The binder covers a loop and an adjoining strand near the C-terminus of a polymer-forming cytoskeletal protein from Methanosarcina. This surface mixes valines and isoleucines with positively charged side chains.

Target sequence: MMSFIKYHPRSNTYVIEKGAFLEEDLILEGNLIVGQDVKFWKNLTVSGRLELGKGSIIQGNVKARSALICAAAKILGSIETVSELVLLDGTWVNVVSCEGDIRVRPGCTLGSVKAGGTLELVGKVAVKRVEPLTKVIIRAE

Starting minibinder: FVFAGFKKGDNVKIYQESENVLVIESDKNEVIVDFTDFSKEDKKEFYDFLKEYFKKNNVKYFFEGKMFSKEFKDFEKEMKDIFGNQ

Co-folded model of the target and the binder:
Amino acid sequence: MMSFIKYHPRSNTYVIEKGAFLEEDLILEGNLIVGQDVKFWKNLTVSGRLELGKGSIIQGNVKARSALICAAAKILGSIETVSELVLLDGTWVNVVSCEGDIRVRPGCTLGSVKAGGTLELVGKVAVKRVEPLTKVIIRAE
Amino acid sequence: FVFAGFKKGDNVKIYQESENVLVIESDKNEVIVDFTDFSKEDKKEFYDFLKEYFKKNNVKYFFEGKMFSKEFKDFEKEMKDIFGNQ
């Protein structure tokens, strides 16, 4: 167990301290809360919920059951979730996919997006491509 | 506002579900715009963006149903002026 990762067994949740740097793939069975300004050089796979802290950067690809991507975080590869995905203000993600609903807050920049449910875009959001068959809802902040 | 849900060759239906709800749909994608909390300026900006998007991507479209708002009626007129009668 890396010293910057703490485990809480009752909630089956791992917590990564702010500012950590991960050089290898991380695969976790459970939930993961990632602190602010954490950097992942490679891929992240979480069987449960992922919360990616403000300003954190993932160079590789992300898989989770559901995810909350906090403000200004970046995923240079892809993020793939099953039940839902929420992208908070100003996030940058190259490829986004969810079997369920995706909600995107203002200021996000996304390459391609596919939602099995609904893609909700709040305020001004940049999306280069929406893949079929996706239902899109656009509304104000 | 920037997105790419429609392209050349798509047949796009444009209609209002209600005064504040605009629907833009094809056999591939459905876009619902809820104007409830839009400012007048943001609403105009969105319609201007949509006109440019349809023009740039040569999107075929047709209007259907009732026109509940002045902004939508103006948008339809401007689209006909830009593209002629479709």

The binder has 86 residues, so every higher residue number belongs to the target. All structures and outcomes here are computed, and none is confirmed by experiment. Each mutant is built on the best design so far, the incumbent, and its swaps carry forward only if it does better.

## Position 52

Imagine changing only E to D at position 52, a helix residue with no steady target contact. How does predicted affinity compare?

It is roughly unchanged. Aspartate keeps the charge and likewise stays out of the interface.

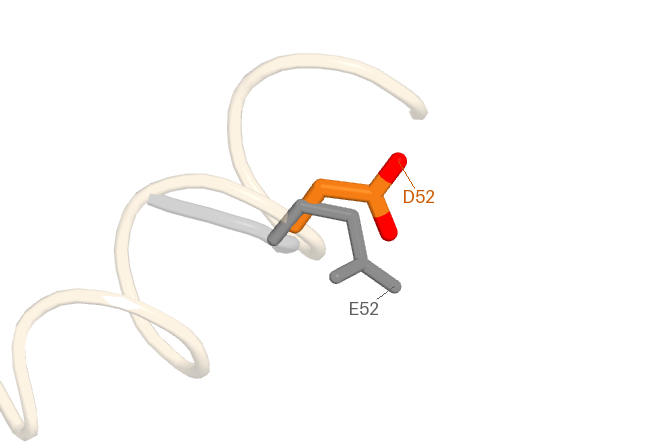
E to D at position 52, old side chain gray and new orange; target residues, blue in close-ups, are too distant to appear. The close-ups each come from a single predicted structure, whose polar contacts are dashed; a bond that most other predictions lack is treated as absent in the text.

## Positions 42 and 45

Binder D42 grazes target K124, and E45 forms a salt bridge with it. Do D to N at position 42 and E to K at position 45 make a weaker or stronger partner?

Weaker, the prediction says. Neither new residue holds the target, and V2 loses its backbone hydrogen bond to V125. Removing negative charge beside a lysine is the likely cost.

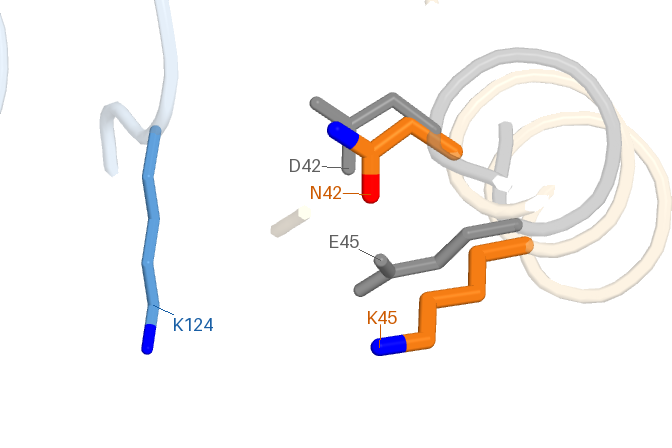
D to N at position 42 and E to K at position 45, with target K124.

## Position 1

Binder F1 rests against K124. Is binding worse or better with F to P at position 1?

Far worse, as computed, and the binder cannot be placed reliably. Proline probably cannot replace a broad aromatic face against the lysine.

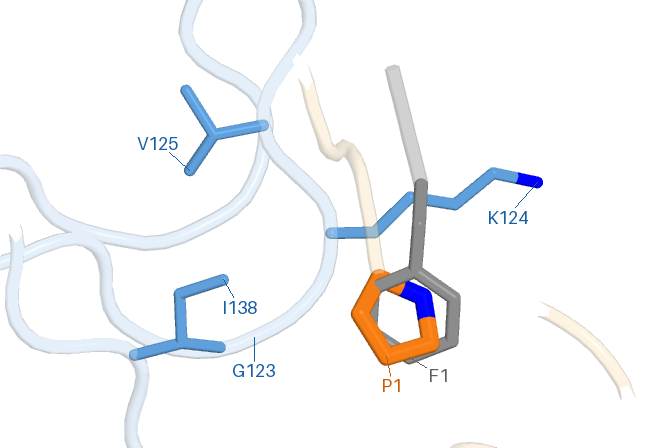
F to P at position 1, with target G123, K124, V125 and I138.

## Positions 27 and 33

Binder D27 brushes L133, while V33, in the third strand, sits against I138. Do D to M at position 27 and V to W at position 33 weaken or strengthen the association?

They greatly weaken the predicted association, leaving no trustworthy arrangement. Tryptophan may crowd I138, though its effect is not isolated.

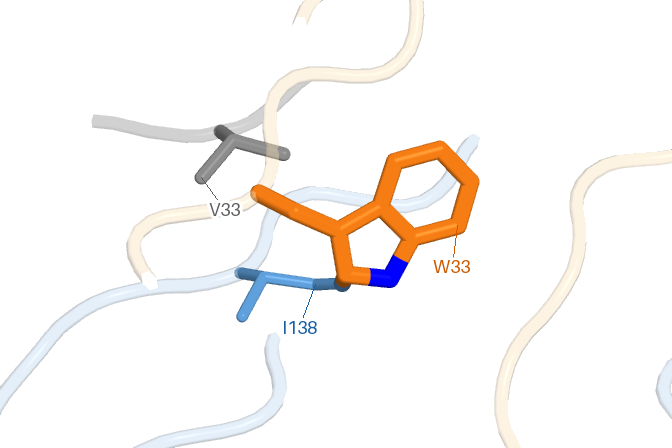
V to W at position 33, with target I138.

## Positions 30 and 49

Binder E30 pairs backbones with V136, and helix residue F49 has no lasting target contact. With E to I at position 30 and F to D at position 49, how does affinity compare?

It is predicted to be higher, giving a new incumbent. I30 keeps the pairing and leans on K135. Elsewhere, A4 meets V130, and V2 loses its backbone bond to V125. Isoleucine's preference for strands may help, but neither swap earns sole credit.

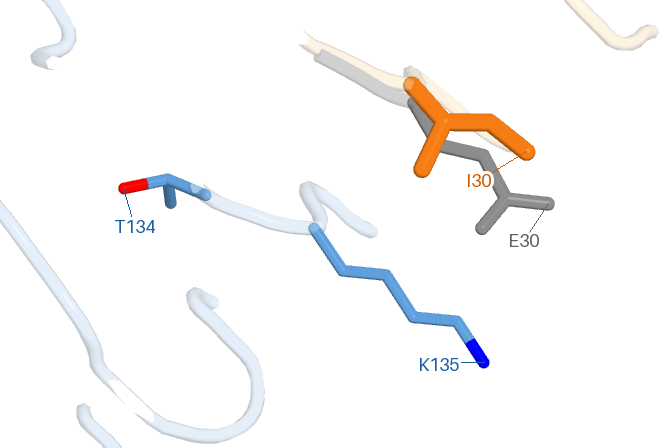
E to I at position 30, with target T134 and K135.

## Positions 2 and 38

Binder V2 lies along V125, A126 and V127, and F38 against R139 and A140. Do V to W at position 2 and F to Y at position 38 give a weaker or stronger partner?

A much weaker one, as modelled. Y38 keeps its neighbours, but W2 trades its packing for a backbone bond to V125, and F1 leaves K124. Tryptophan's bulk may displace the binder's N-terminus.

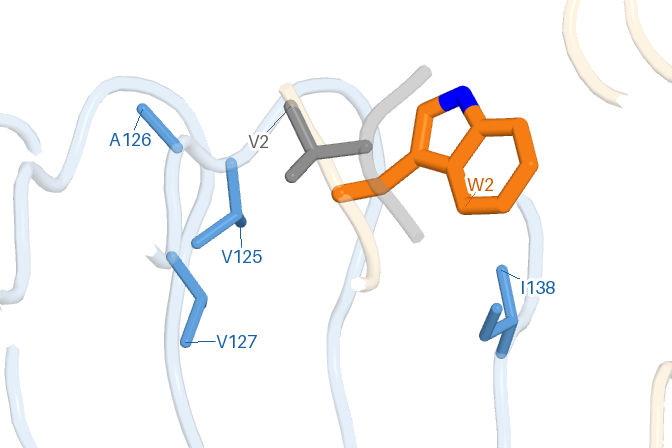
V to W at position 2, with target V125, A126, V127 and I138.

## Position 2

The incumbent's V2 still nestles against V125 through V127. Is binding worse or better with V to S at position 2?

Predicted binding is better, and this mutant takes over. Serine only skims those residues, so the contacts do not explain the gain.

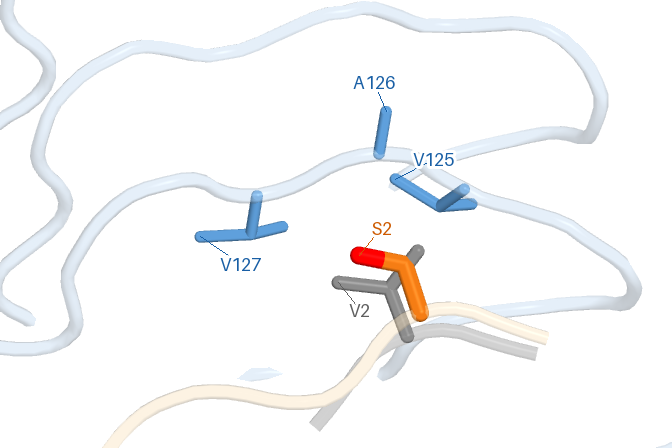
V to S at position 2, with target V125, A126 and V127.

## Position 4

Binder A4 sits against R129. Does A to E at position 4 weaken or strengthen the association?

It sharply weakens the computed association. Glutamate lies against K128 instead, forming no salt bridge. The nearby positive charges look inviting, but there may be room only for a small side chain.

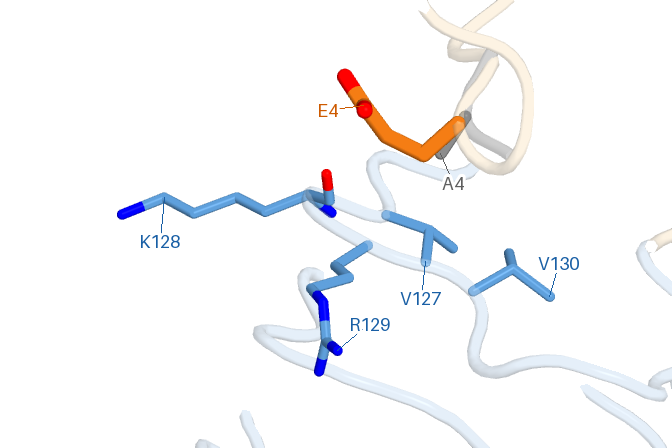
A to E at position 4, with target V127 through V130.

## Positions 2 and 34

Binder S2 skims V125 through V127, while D34 pairs backbones with I138 and forms a salt bridge with R139. Picture S to G at position 2 with D to A at position 34. What happens to affinity?

Predicted affinity falls steeply, and no dependable placement emerges. Alanine cannot make the salt bridge, and glycine may loosen the N-terminus; either could be responsible.

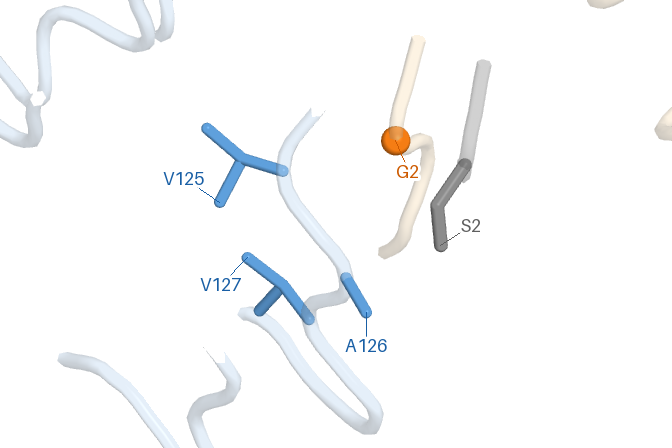
S to G at position 2, with target V125, A126 and V127.

## Positions 33 and 71

Binder V33 presses on I138, while E71, in the second helix, has no steady target contact. Do V to S at position 33 and E to F at position 71 make a weaker or stronger partner?

Far weaker, by prediction. S33 hardly reaches I138, and F71 stays uninvolved. F1 shifts from K124 to I138, S2 settles on V127, and N29 bonds to the E131 backbone. Losing nonpolar cover at position 33 plausibly drives this rearrangement.

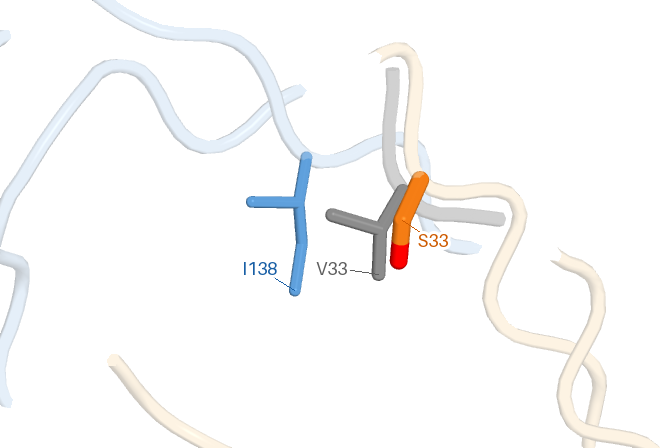
V to S at position 33, with target I138.

## Positions 1 and 5

Binder F1 rests on K124, and G5 just grazes V130. Is binding worse or better with F to Y at position 1 and G to A at position 5?

Better, as computed, and both swaps join the incumbent. Y1 stays on K124, A5 fits against V130, and A4 gains contact with V127. The added methyl may seat the loop more snugly, though tyrosine could also contribute.

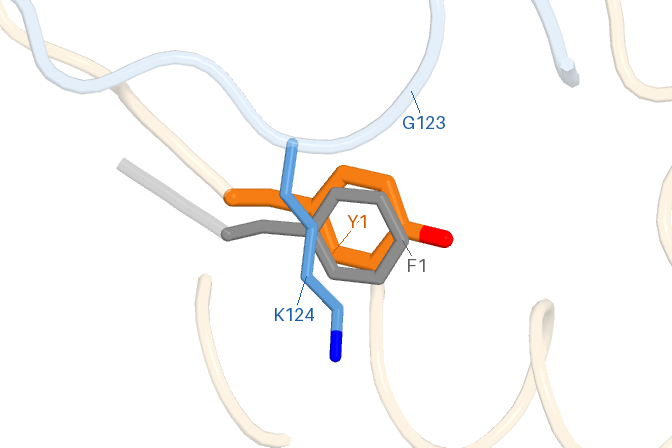
F to Y at position 1, with target G123 and K124.

## Positions 5 and 29

Binder A5 touches V130, and N29 hydrogen-bonds to the T134 backbone. Do A to S at position 5 and N to L at position 29 weaken or strengthen the association?

They weaken it greatly in the prediction. S5 stays on V130 and bonds to its backbone, while K28 pairs backbones with L133. However, L29 merely rests on T134, and A4 loses V127 and R129. The losses apparently outweigh the new hydrogen bonds.

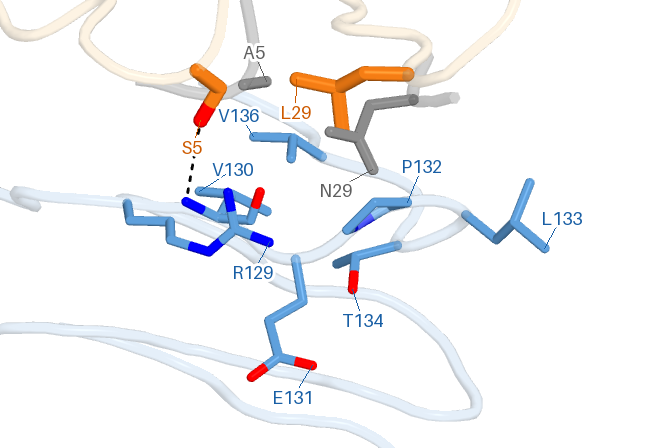
A to S at position 5 and N to L at position 29, with target R129 through T134 and V136.

## Positions 28 and 29

Binder K28 leans on P132, beside N29 and its bond to T134. Suppose we make K to I at position 28 and N to S at position 29. How does affinity compare?

Expected affinity is comparable, so the incumbent stays. I28 keeps P132 and pairs backbones with L133, while S29 loses the T134 bond and only brushes L133. Gain and loss may cancel.

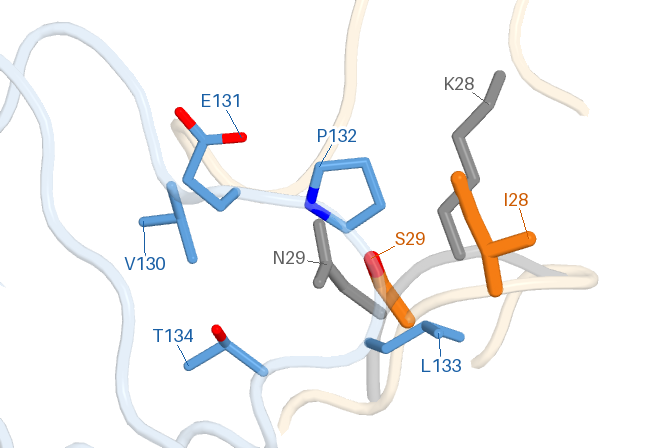
K to I at position 28 and N to S at position 29, with target V130 through T134.

## Position 4 again

Binder A4 now fits against V127, K128 and R129 and pairs backbones with V130. Does A to V at position 4 give a weaker or stronger partner?

Much weaker, as modelled. Valine keeps the packing but loses the backbone bond. As with glutamate, a larger side chain seems to spoil the fit.

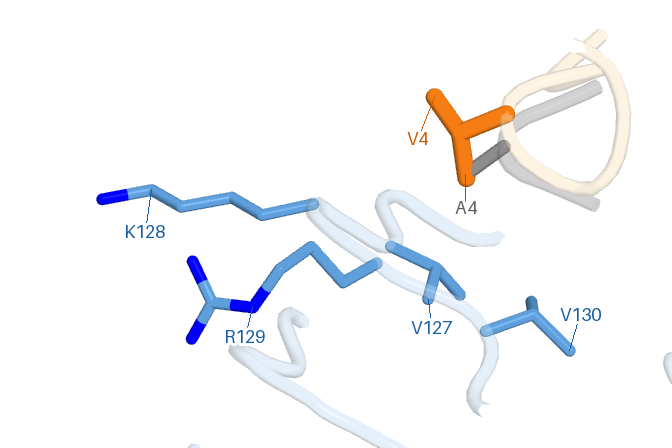
A to V at position 4, with target V127 through V130.

## Positions 5 and 29 again

Binder A5 still meets V130, and N29 holds the T134 backbone. Is binding worse or better with A to I at position 5 and N to T at position 29?

Predicted binding is far worse. I5 reaches V130 and V136, T29 preserves the bond, and K28 pairs with L133. Yet A4 loses V127 and R129, as in the serine and leucine mutant, suggesting that its seating matters more than added contacts.

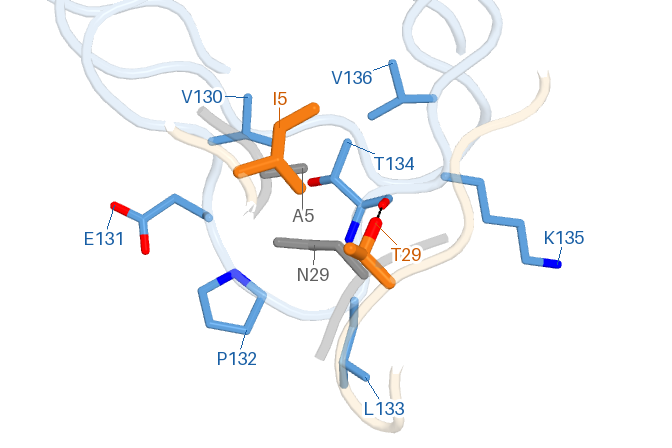
A to I at position 5 and N to T at position 29, with target V130 through V136.

## Positions 28 and 30

Binder K28 touches P132, while I30 lies on K135 and pairs backbones with T134 and V136. Do K to P at position 28 and I to S at position 30 weaken or strengthen the association?

They severely weaken the modelled association. P28 contacts P132 and L133, and N29 gains both, but S30 retains only the V136 bond. Serine probably supports the strand less well, though proline may share the blame.

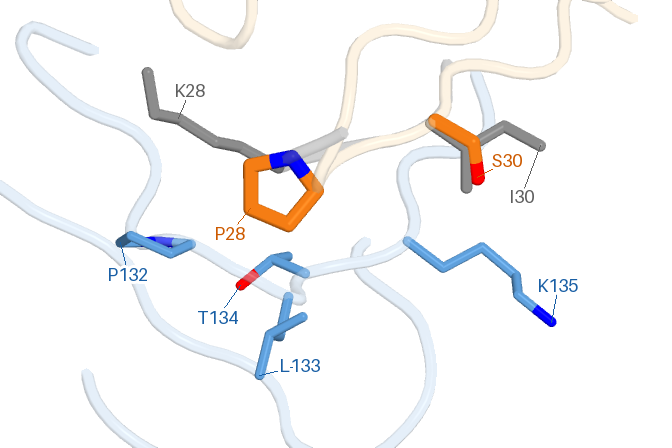
K to P at position 28 and I to S at position 30, with target P132 through K135.

## What this target wants

The best design overall: YSFAAFKKGDNVKIYQESENVLVIESDKNIVIVDFTDFSKEDKKEFYDDLKEYFKKNNVKYFFEGKMFSKEFKDFEKEMKDIFGNQ

Predicted to bind far better than the start, it carries F to Y at position 1, V to S at position 2, G to A at position 5, E to I at position 30 and F to D at position 49.

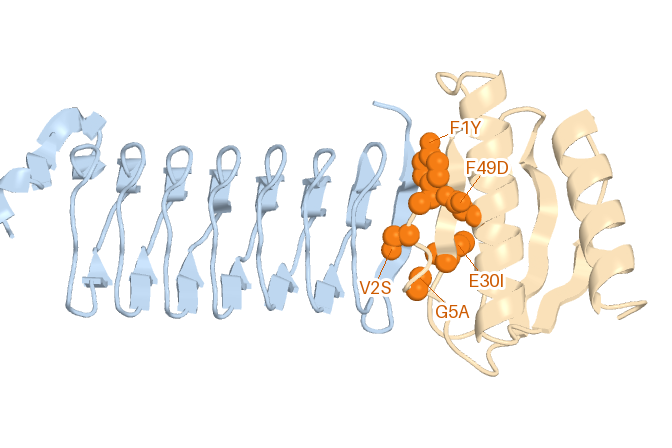
The final complex, target pale blue and binder pale orange, with side chains that differ from the start as orange spheres.

The predictions favor a binder strand, positions 30 to 34, paired with the target backbone from T134 to I138. Nonpolar side chains support it: I30 on K135, V31, V33 and F46 around I138, and F38 on R139 and A140. Acidic D34 and E45 meet R139 and K124.

Along the target's loop, they favor an aromatic ring at position 1, serine at 2 and alanines at 4 and 5. Positions 28 and 29 tolerate some change.

They disfavor proline at 1 and larger side chains at 4. Less certainly, because those swaps come in pairs, they argue against tryptophan or glycine at 2, enlarging 5, serine at 30, serine or tryptophan at 33, and giving up either salt bridge.